# Reading a minibinder interface on SsrA-binding protein

The target is SsrA-binding protein from the Terrabacteria group, the partner of tmRNA in rescuing stalled ribosomes.

Target sequence: MKKIISQNKKARHDYNIEKTYETGIALTGTEIKSVRSRKVSIKESFARVKSGEVFLHNMNITPLHTGDLRTFEATRPRKLLLHKREIRHLIGKIQERGFTLIPISLYFKNSLVKVELGLGKGKKLHDKRRQIAKKTADREIERAIKDTQRGRS

The site spans an early segment (N8 to Y15), a patch of strands and loops (including E44, F46, R48, N58 and N60), and a helix near the C-terminus (K134 to Q149). The binder has 82 residues, and three of its helices meet the target.

Starting binder: SEEERRKRAAKLRDILQAIFFKMIYALSQAELAPDTQAGKAFIERVENSLMPKINEIRQAIEEGRLDEAAELLLELLRELNQ

Modelled complex:
Amino acid sequence: MKKIISQNKKARHDYNIEKTYETGIALTGTEIKSVRSRKVSIKESFARVKSGEVFLHNMNITPLHTGDLRTFEATRPRKLLLHKREIRHLIGKIQERGFTLIPISLYFKNSLVKVELGLGKGKKLHDKRRQIAKKTADREIERAIKDTQRGRS
Amino acid sequence: SEEERRKRAAKLRDILQAIFFKMIYALSQAELAPDTQAGKAFIERVENSLMPKINEIRQAIEEGRLDEAAELLLELLRELNQ
Repeated sequence: MKKIISQNKKARHDYNIEKTYETGIALTGTEIKSVRSRKVSIKESFARVKSGEVFLHNMNITPLHTGDLRTFEATRPRKLLLHKREIRHLIGKIQERGFTLIPISLYFKNSLVKVELGLGKGKKLHDKRRQIAKKTADREIERAIKDTQRGRS
Repeated sequence: SEEERRKRAAKLRDILQAIFFKMIYALSQAELAPDTQAGKAFIERVENSLMPKINEIRQAIEEGRLDEAAELLLELLRELNQ
């Protein structure tokens, strides 16, 4: 049975996810305890291939005890566990077609922490409707930020 | 009020996430041409400047420094669109 710990729902809205992989993740004992307590987020995280391995960057795990802060790096890169054949396939897709690796969900399966890793594809740049939507989105983002400054009273 | 501060923090977190995905999209485009000077420079900016700023904004939001987070978000958006 699969128990969801953290989801990255916006990733599916911003990217075309072509395929997903169930991956393991290398965590320390203290990190596992934090994850079991839901002190974790995959928001603002992404994966990259380095030296033939896949690493999840910027996944935030918050320590349970303040005494752990000196040896605990909340966003350290963490190795994702995949078969070598899968890693070779991902490398080819990234190099050939410019796919991005984005975590979709973090969950428990059989008492193990798993990451659903998504192969996300960017949109074609020559699409005129996309260019107009991009400008509108930027203006909306800027306005929303400024609205938070005005509406704080 | 505490409710207005909580709503403002949630809105700022949503904005941060939107900008993050804009950055990741741009990063994927730079990685298509990694041998170019511009592509390498952008990848370095993500690692050395943009990602640390995203983390700084997240921390500011978590700590209730919402005015600082909003200013940093504007800087981040401008820096990303350069």

All structures and effects here come from computational prediction, and none is measured. Every mutation is in the binder, and each mutant is compared with its parent, the best design so far.

## 1. R13Q, A18T and Y25N

On helix 1, R13 has no steady partner, A18 grazes target K10 and I141, and Y25 meets target Y15, G122 and R130. What happens with R13Q, A18T and Y25N together?

Result: The mutant is expected to be a much stronger binder and becomes the parent. Q13 hydrogen-bonds to target E44, T18 to target K10 and N25 to target Y15. T18 also rests against target I141, and binder D14 gains a salt bridge to target K10. This polar network probably helps, though no single mutation can take the credit.

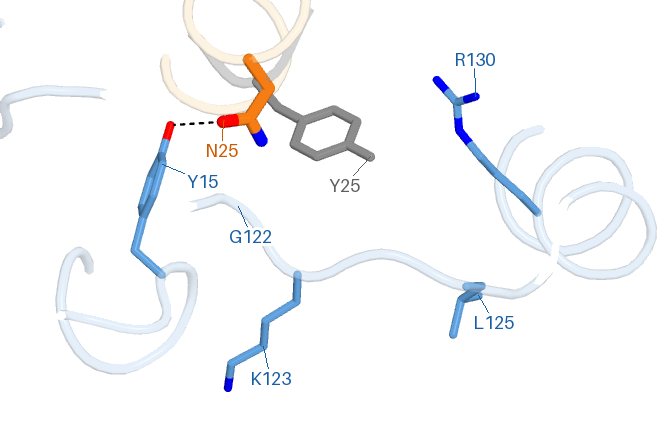
Y25N, with the old side chain gray, the new one orange, and target residues including Y15, G122 and R130 blue. The close-ups each come from a single predicted structure, whose polar contacts are dashed; the discussion ignores those that don't recur across predictions.

## 2. E56Q

E56, on helix 2, makes no lasting target contact. Does removing its charge with E56Q matter?

Result: The mutation is predicted to be neutral, and the parent stays. Q56 also finds no partner, which likely explains the indifference.

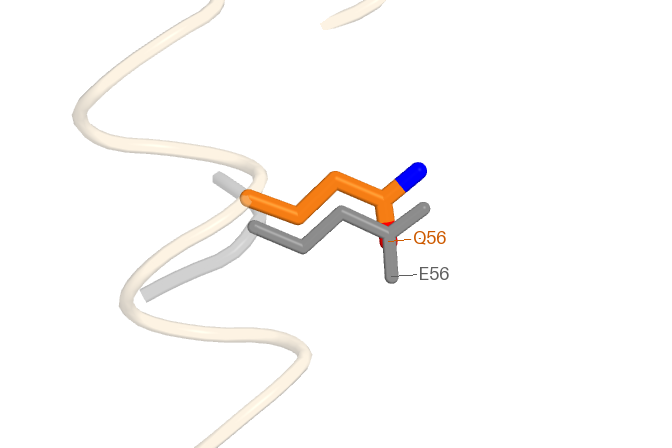
E56Q, with no target residue near enough to draw.

## 3. L16I

L16, on helix 1, lies against target E44. What does its isomer do in L16I?

Result: L16I is predicted to weaken binding greatly. I16 only brushes target E44, and binder Q17 loses its hydrogen bond to target N8. Branching nearer the backbone may spoil the fit.

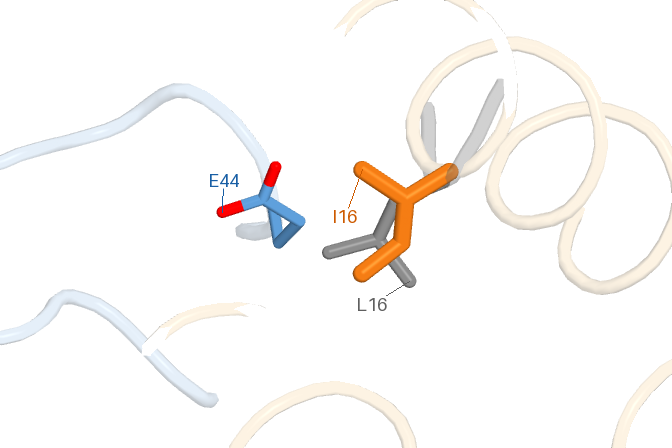
L16I beside target E44.

## 4. F21P

F21, on helix 1, nestles among target K10, A11, D14 and Y15. How does F21P fare?

Result: It scores far below the parent. Of those contacts, P21 keeps only target D14. Losing the ring probably costs packing, and proline may also distort the helix.

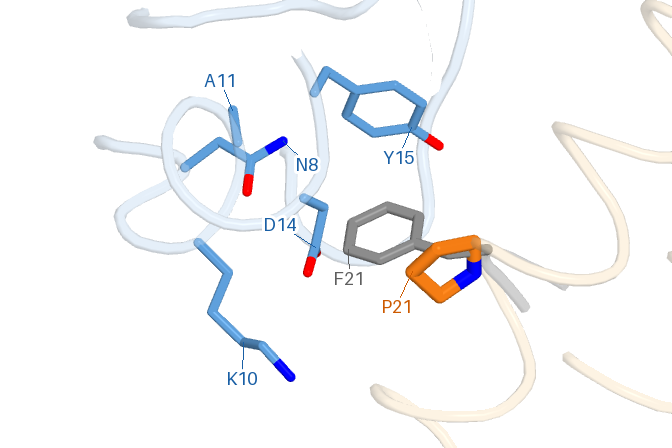
F21P with target N8, K10, A11, D14 and Y15.

## 5. R58V

R58, on helix 2, touches and hydrogen-bonds to target N60. What follows from the short, nonpolar side chain of R58V?

Result: A much weaker binder is expected. V58 sits against target E44, and the bond to target N60 disappears, suggesting that reach and polarity matter here.

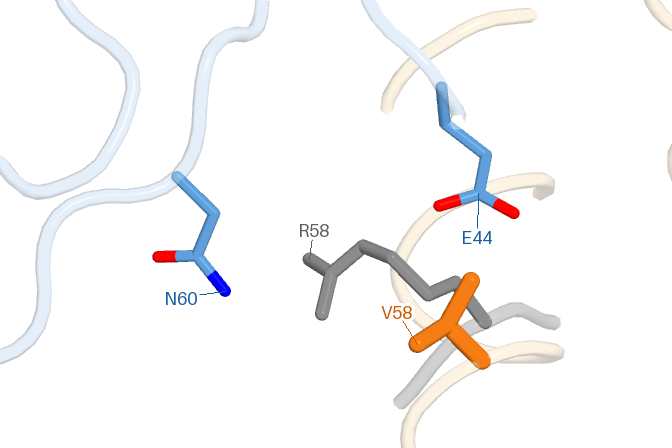
R58V with target E44 and N60.

## 6. F21S

F21S puts a small hydroxyl side chain where the ring meets target K10, A11, D14 and Y15. How does that trade work out?

Result: It is predicted to be strongly deleterious. S21 touches and hydrogen-bonds to target D14, but this apparently cannot replace the ring's broad contact.

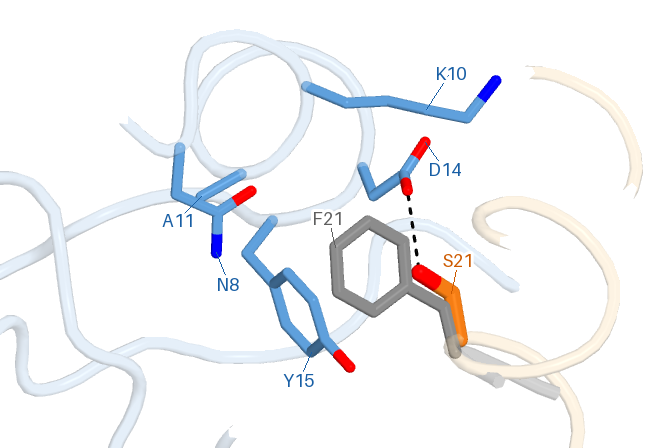
F21S with target N8, K10, A11, D14 and Y15.

## 7. N55F

N55, on helix 2, hydrogen-bonds to target N58. What does an aromatic ring bring in N55F?

Result: The mutant scores far below the parent. F55 leans on target A74 and T75, but the bond to target N58 goes, as does binder R58's bond to target N60. The new packing seems a poor exchange for these polar links.

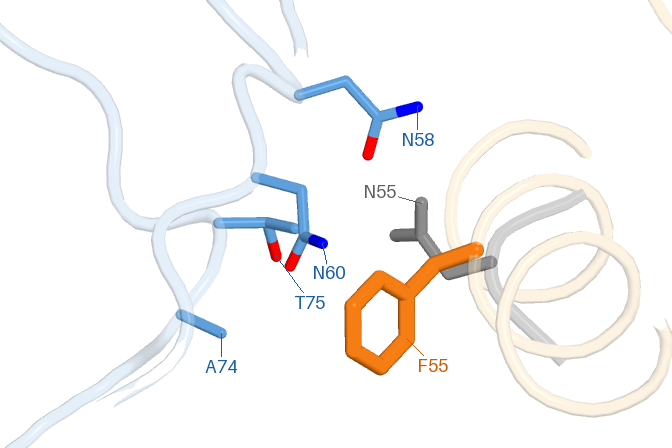
N55F with target N58, N60, A74 and T75.

## 8. F21G

What if F21G removes the side chain facing target K10, A11, D14 and Y15 altogether?

Result: Binding is predicted to weaken sharply. G21 scarcely reaches target Y15. Lost packing is again the likely cause, perhaps compounded by glycine's flexibility.

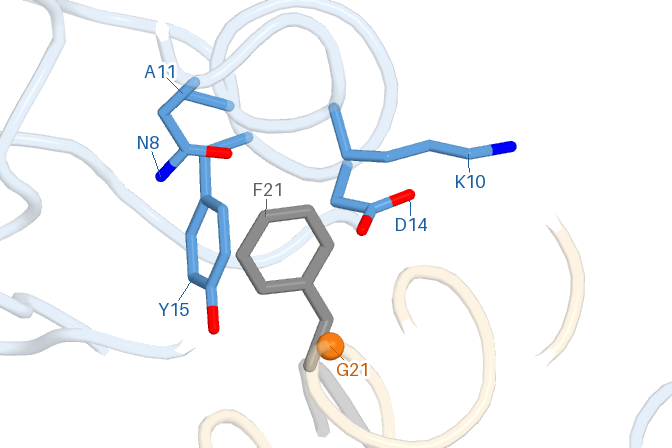
F21G with target N8, K10, A11, D14 and Y15.

## 9. F21Y, K22E and R58S

Beside F21 and its patch around target Y15, binder K22 forms a salt bridge with target D138, while R58 bonds to target N60. How do F21Y, K22E and R58S act together?

Result: The combination is predicted to be highly deleterious. Y21 bonds to target N8 but retains only target Y15 from the old patch. E22 loses the bridge, plausibly through charge repulsion, and S58 merely grazes target E44. Any of these could contribute.

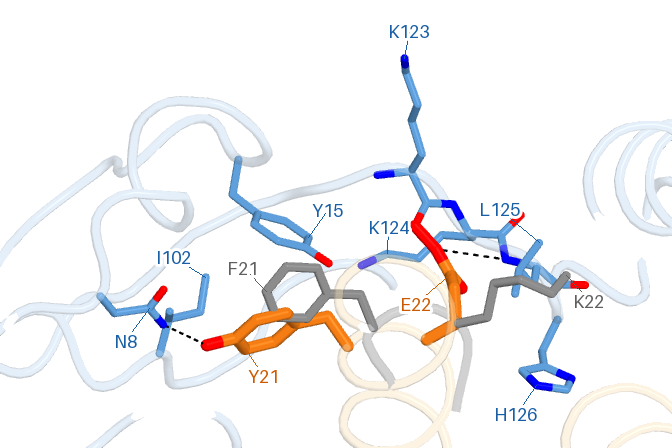
F21Y and K22E, with target residues including N8, Y15 and I102.

## 10. Q13V, D14H and E47D

Binder Q13 bonds to target E44, binder D14 pairs with target K10, and E47 on helix 2 has no steady partner in the parent. Where do Q13V, D14H and E47D lead?

Result: This mutant is expected to bind much more weakly. D47 gains a salt bridge to target R48, but V13 loses its partner and H14 hardly meets target K10. The helix 1 losses may outweigh the gain.

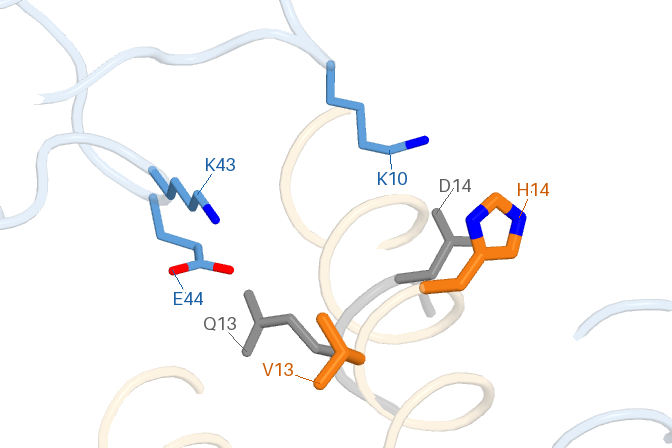
D14H and Q13V with target K10, K43 and E44.

## 11. I54V

I54, on helix 2, rests against target E44. What does trimming one carbon with I54V do?

Result: I54V is predicted to strengthen binding, and this mutant becomes the parent. V54 still touches target E44, so the contacts do not explain the gain.

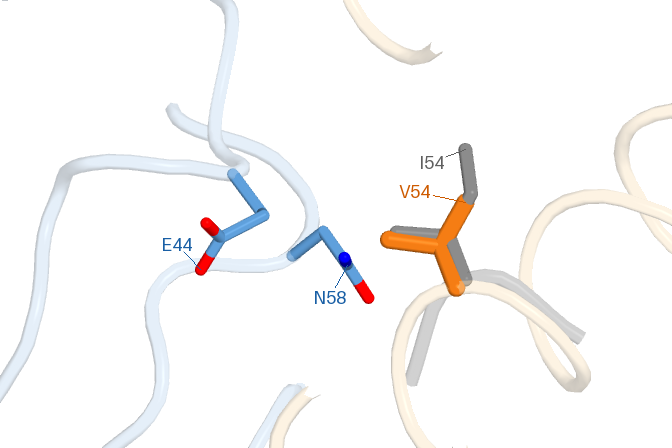
I54V with target E44 and N58.

## 12. I19M, F21L and E31R

On helix 1, I19 touches target I141, F21 covers the patch around target A11, and E31 pairs with target R48. What comes of I19M, F21L and E31R?

Result: The mutant scores far below its parent. M19 keeps target I141, L21 loses target A11, and R31 puts a positive charge beside target R48. Binder N25 also loses its packing against target Y15. Repulsion and poorer packing are plausible causes that this mutant cannot separate.

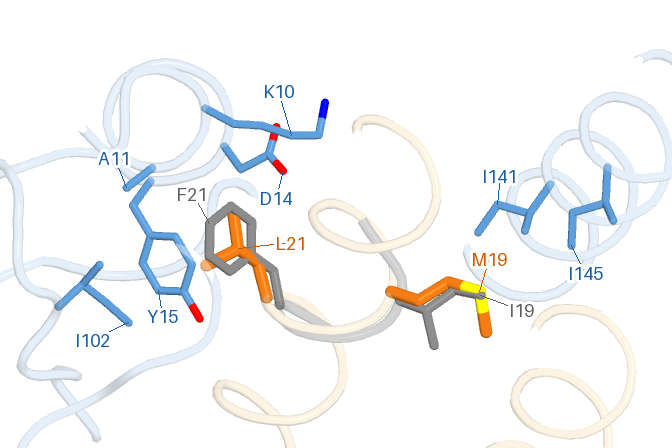
F21L and I19M, with target residues including A11, Y15 and I141.

## 13. K22R, N25Y and E31D

K22 and E31 form salt bridges with target D138 and R48 respectively, and N25 bonds to target Y15. What happens when K22R and E31D conserve charge while N25Y restores the starting tyrosine?

Result: A weaker binder is expected. Both bridges survive, but R22 approaches the like-charged target K134, and Y25 touches target Y15 without the hydrogen bond. Either change might account for the decline.

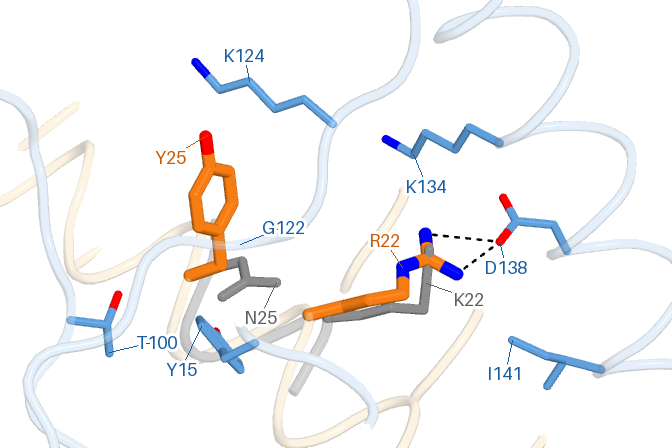
N25Y and K22R, with target residues including Y15, K134 and D138.

## 14. T18S, N25Y and E71D

T18 engages target K10 and I141, N25 bonds to target Y15, and E71 on helix 3 skims target Q149. How do T18S, N25Y and E71D compare?

Result: Together they are predicted to weaken binding greatly. D71 bonds to target Q149 and S18 still bonds to target K10, but S18 loses target I141 and Y25 only brushes target Y15. Threonine's methyl and asparagine's amide may both matter, though neither is tested alone.

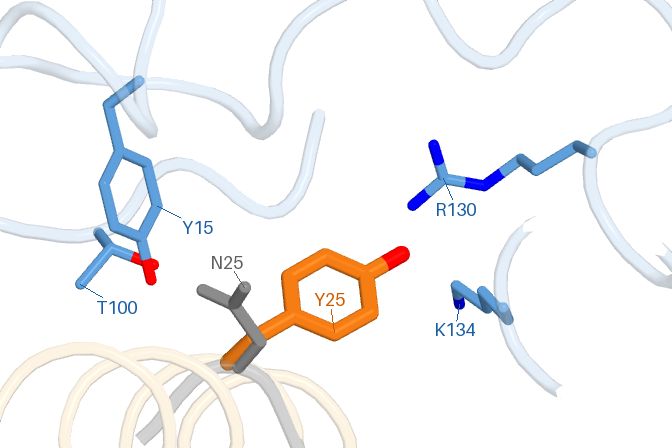
N25Y with target Y15, T100, R130 and K134.

## 15. I24L, L32F and L74Y

On helix 1, I24 meets target F46 and I102, and L32 grazes target I94 and G98. On helix 3, L74 lies along target E142, I145 and K146. What do I24L, L32F and L74Y change?

Result: The set is predicted to be deleterious. L24 trades target I102 for T100, F32 reaches target R97, and Y74 bonds to the backbone of target E142 and K146. These contacts offer no clear explanation.

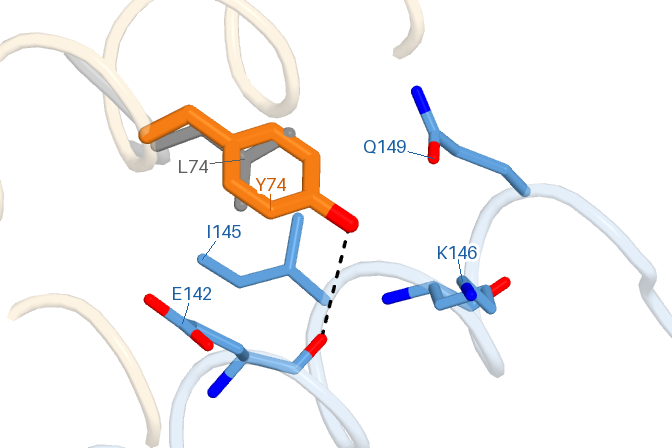
L74Y with target E142, I145, K146 and Q149.

## 16. E79D

E79, on helix 3, has no steady target partner. Does shortening it with E79D register?

Result: The mutant scores about level with the parent, which stays. D79 likewise makes no lasting contact, probably leaving the interface undisturbed.

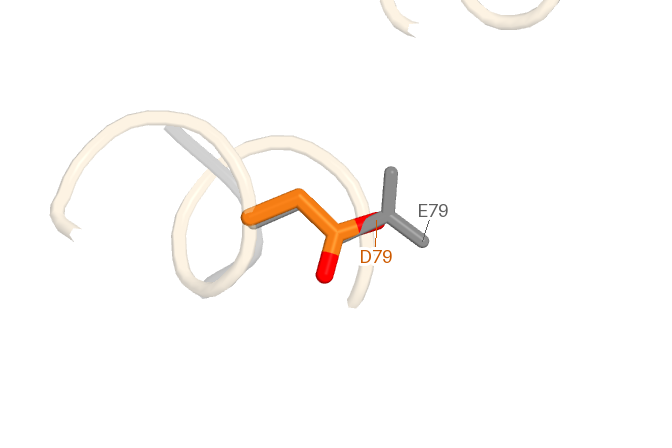
E79D, with no target residue close enough to show.

## 17. I15F

I15, on helix 1, sits against target A144 and I145. How does the bulkier I15F do?

Result: It is predicted to be neutral and is not kept. F15 holds the same partners, while binder T18 and I19 lose contact with target I141. The larger ring may offset those losses.

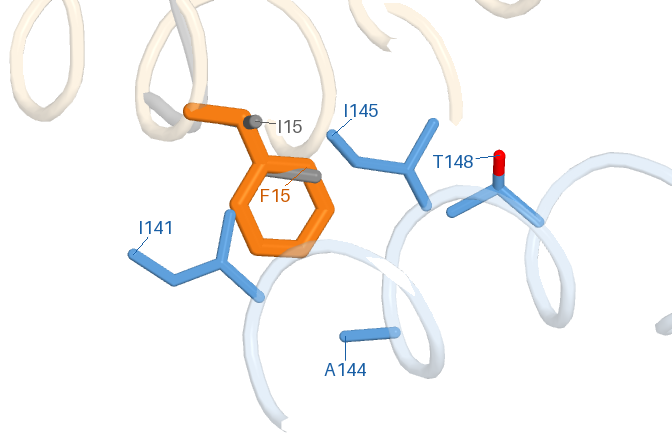
I15F with target I141, A144, I145 and T148.

## What this target wants

The best design is mutant 11, carrying R13Q, A18T, Y25N and I54V. It is expected to be a much stronger binder than the start, and its interface is predicted with confidence.

Final binder: SEEERRKRAAKLQDILQTIFFKMINALSQAELAPDTQAGKAFIERVENSLMPKVNEIRQAIEEGRLDEAAELLLELLRELNQ

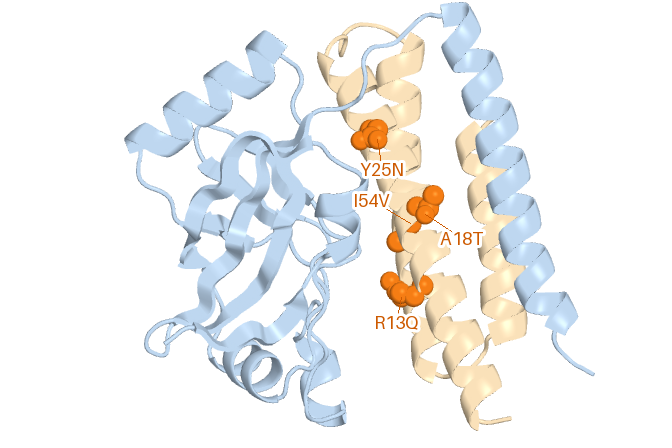
The final complex, with the target pale blue, the binder pale orange, and side chains that differ from the start as orange spheres.

The predictions favor an interface carried mainly by binder helix 1, with phenylalanine at 21 and leucine at 16. Around them they favor a polar set, supported only by combined mutations: Q13 facing target E44, D14 and T18 facing target K10, N25 facing target Y15, and K22 and E31 opposite target D138 and R48.

On helix 2, they favor valine over isoleucine at 54, and the hydrogen-bonding N55 and R58 toward target N58 and N60. In the model, binder F20, I24, L27 and M51 also cover target F46, while binder I15, I19, L73, L74 and L77 line the target's C-terminal helix, although most of these are not tested individually.

The predictions argue against small residues or proline at binder position 21, isoleucine at 16, and nonpolar replacements at 55 or 58. More tentatively, they also disfavor charge reversals at 22 and 31 and a return to tyrosine at 25.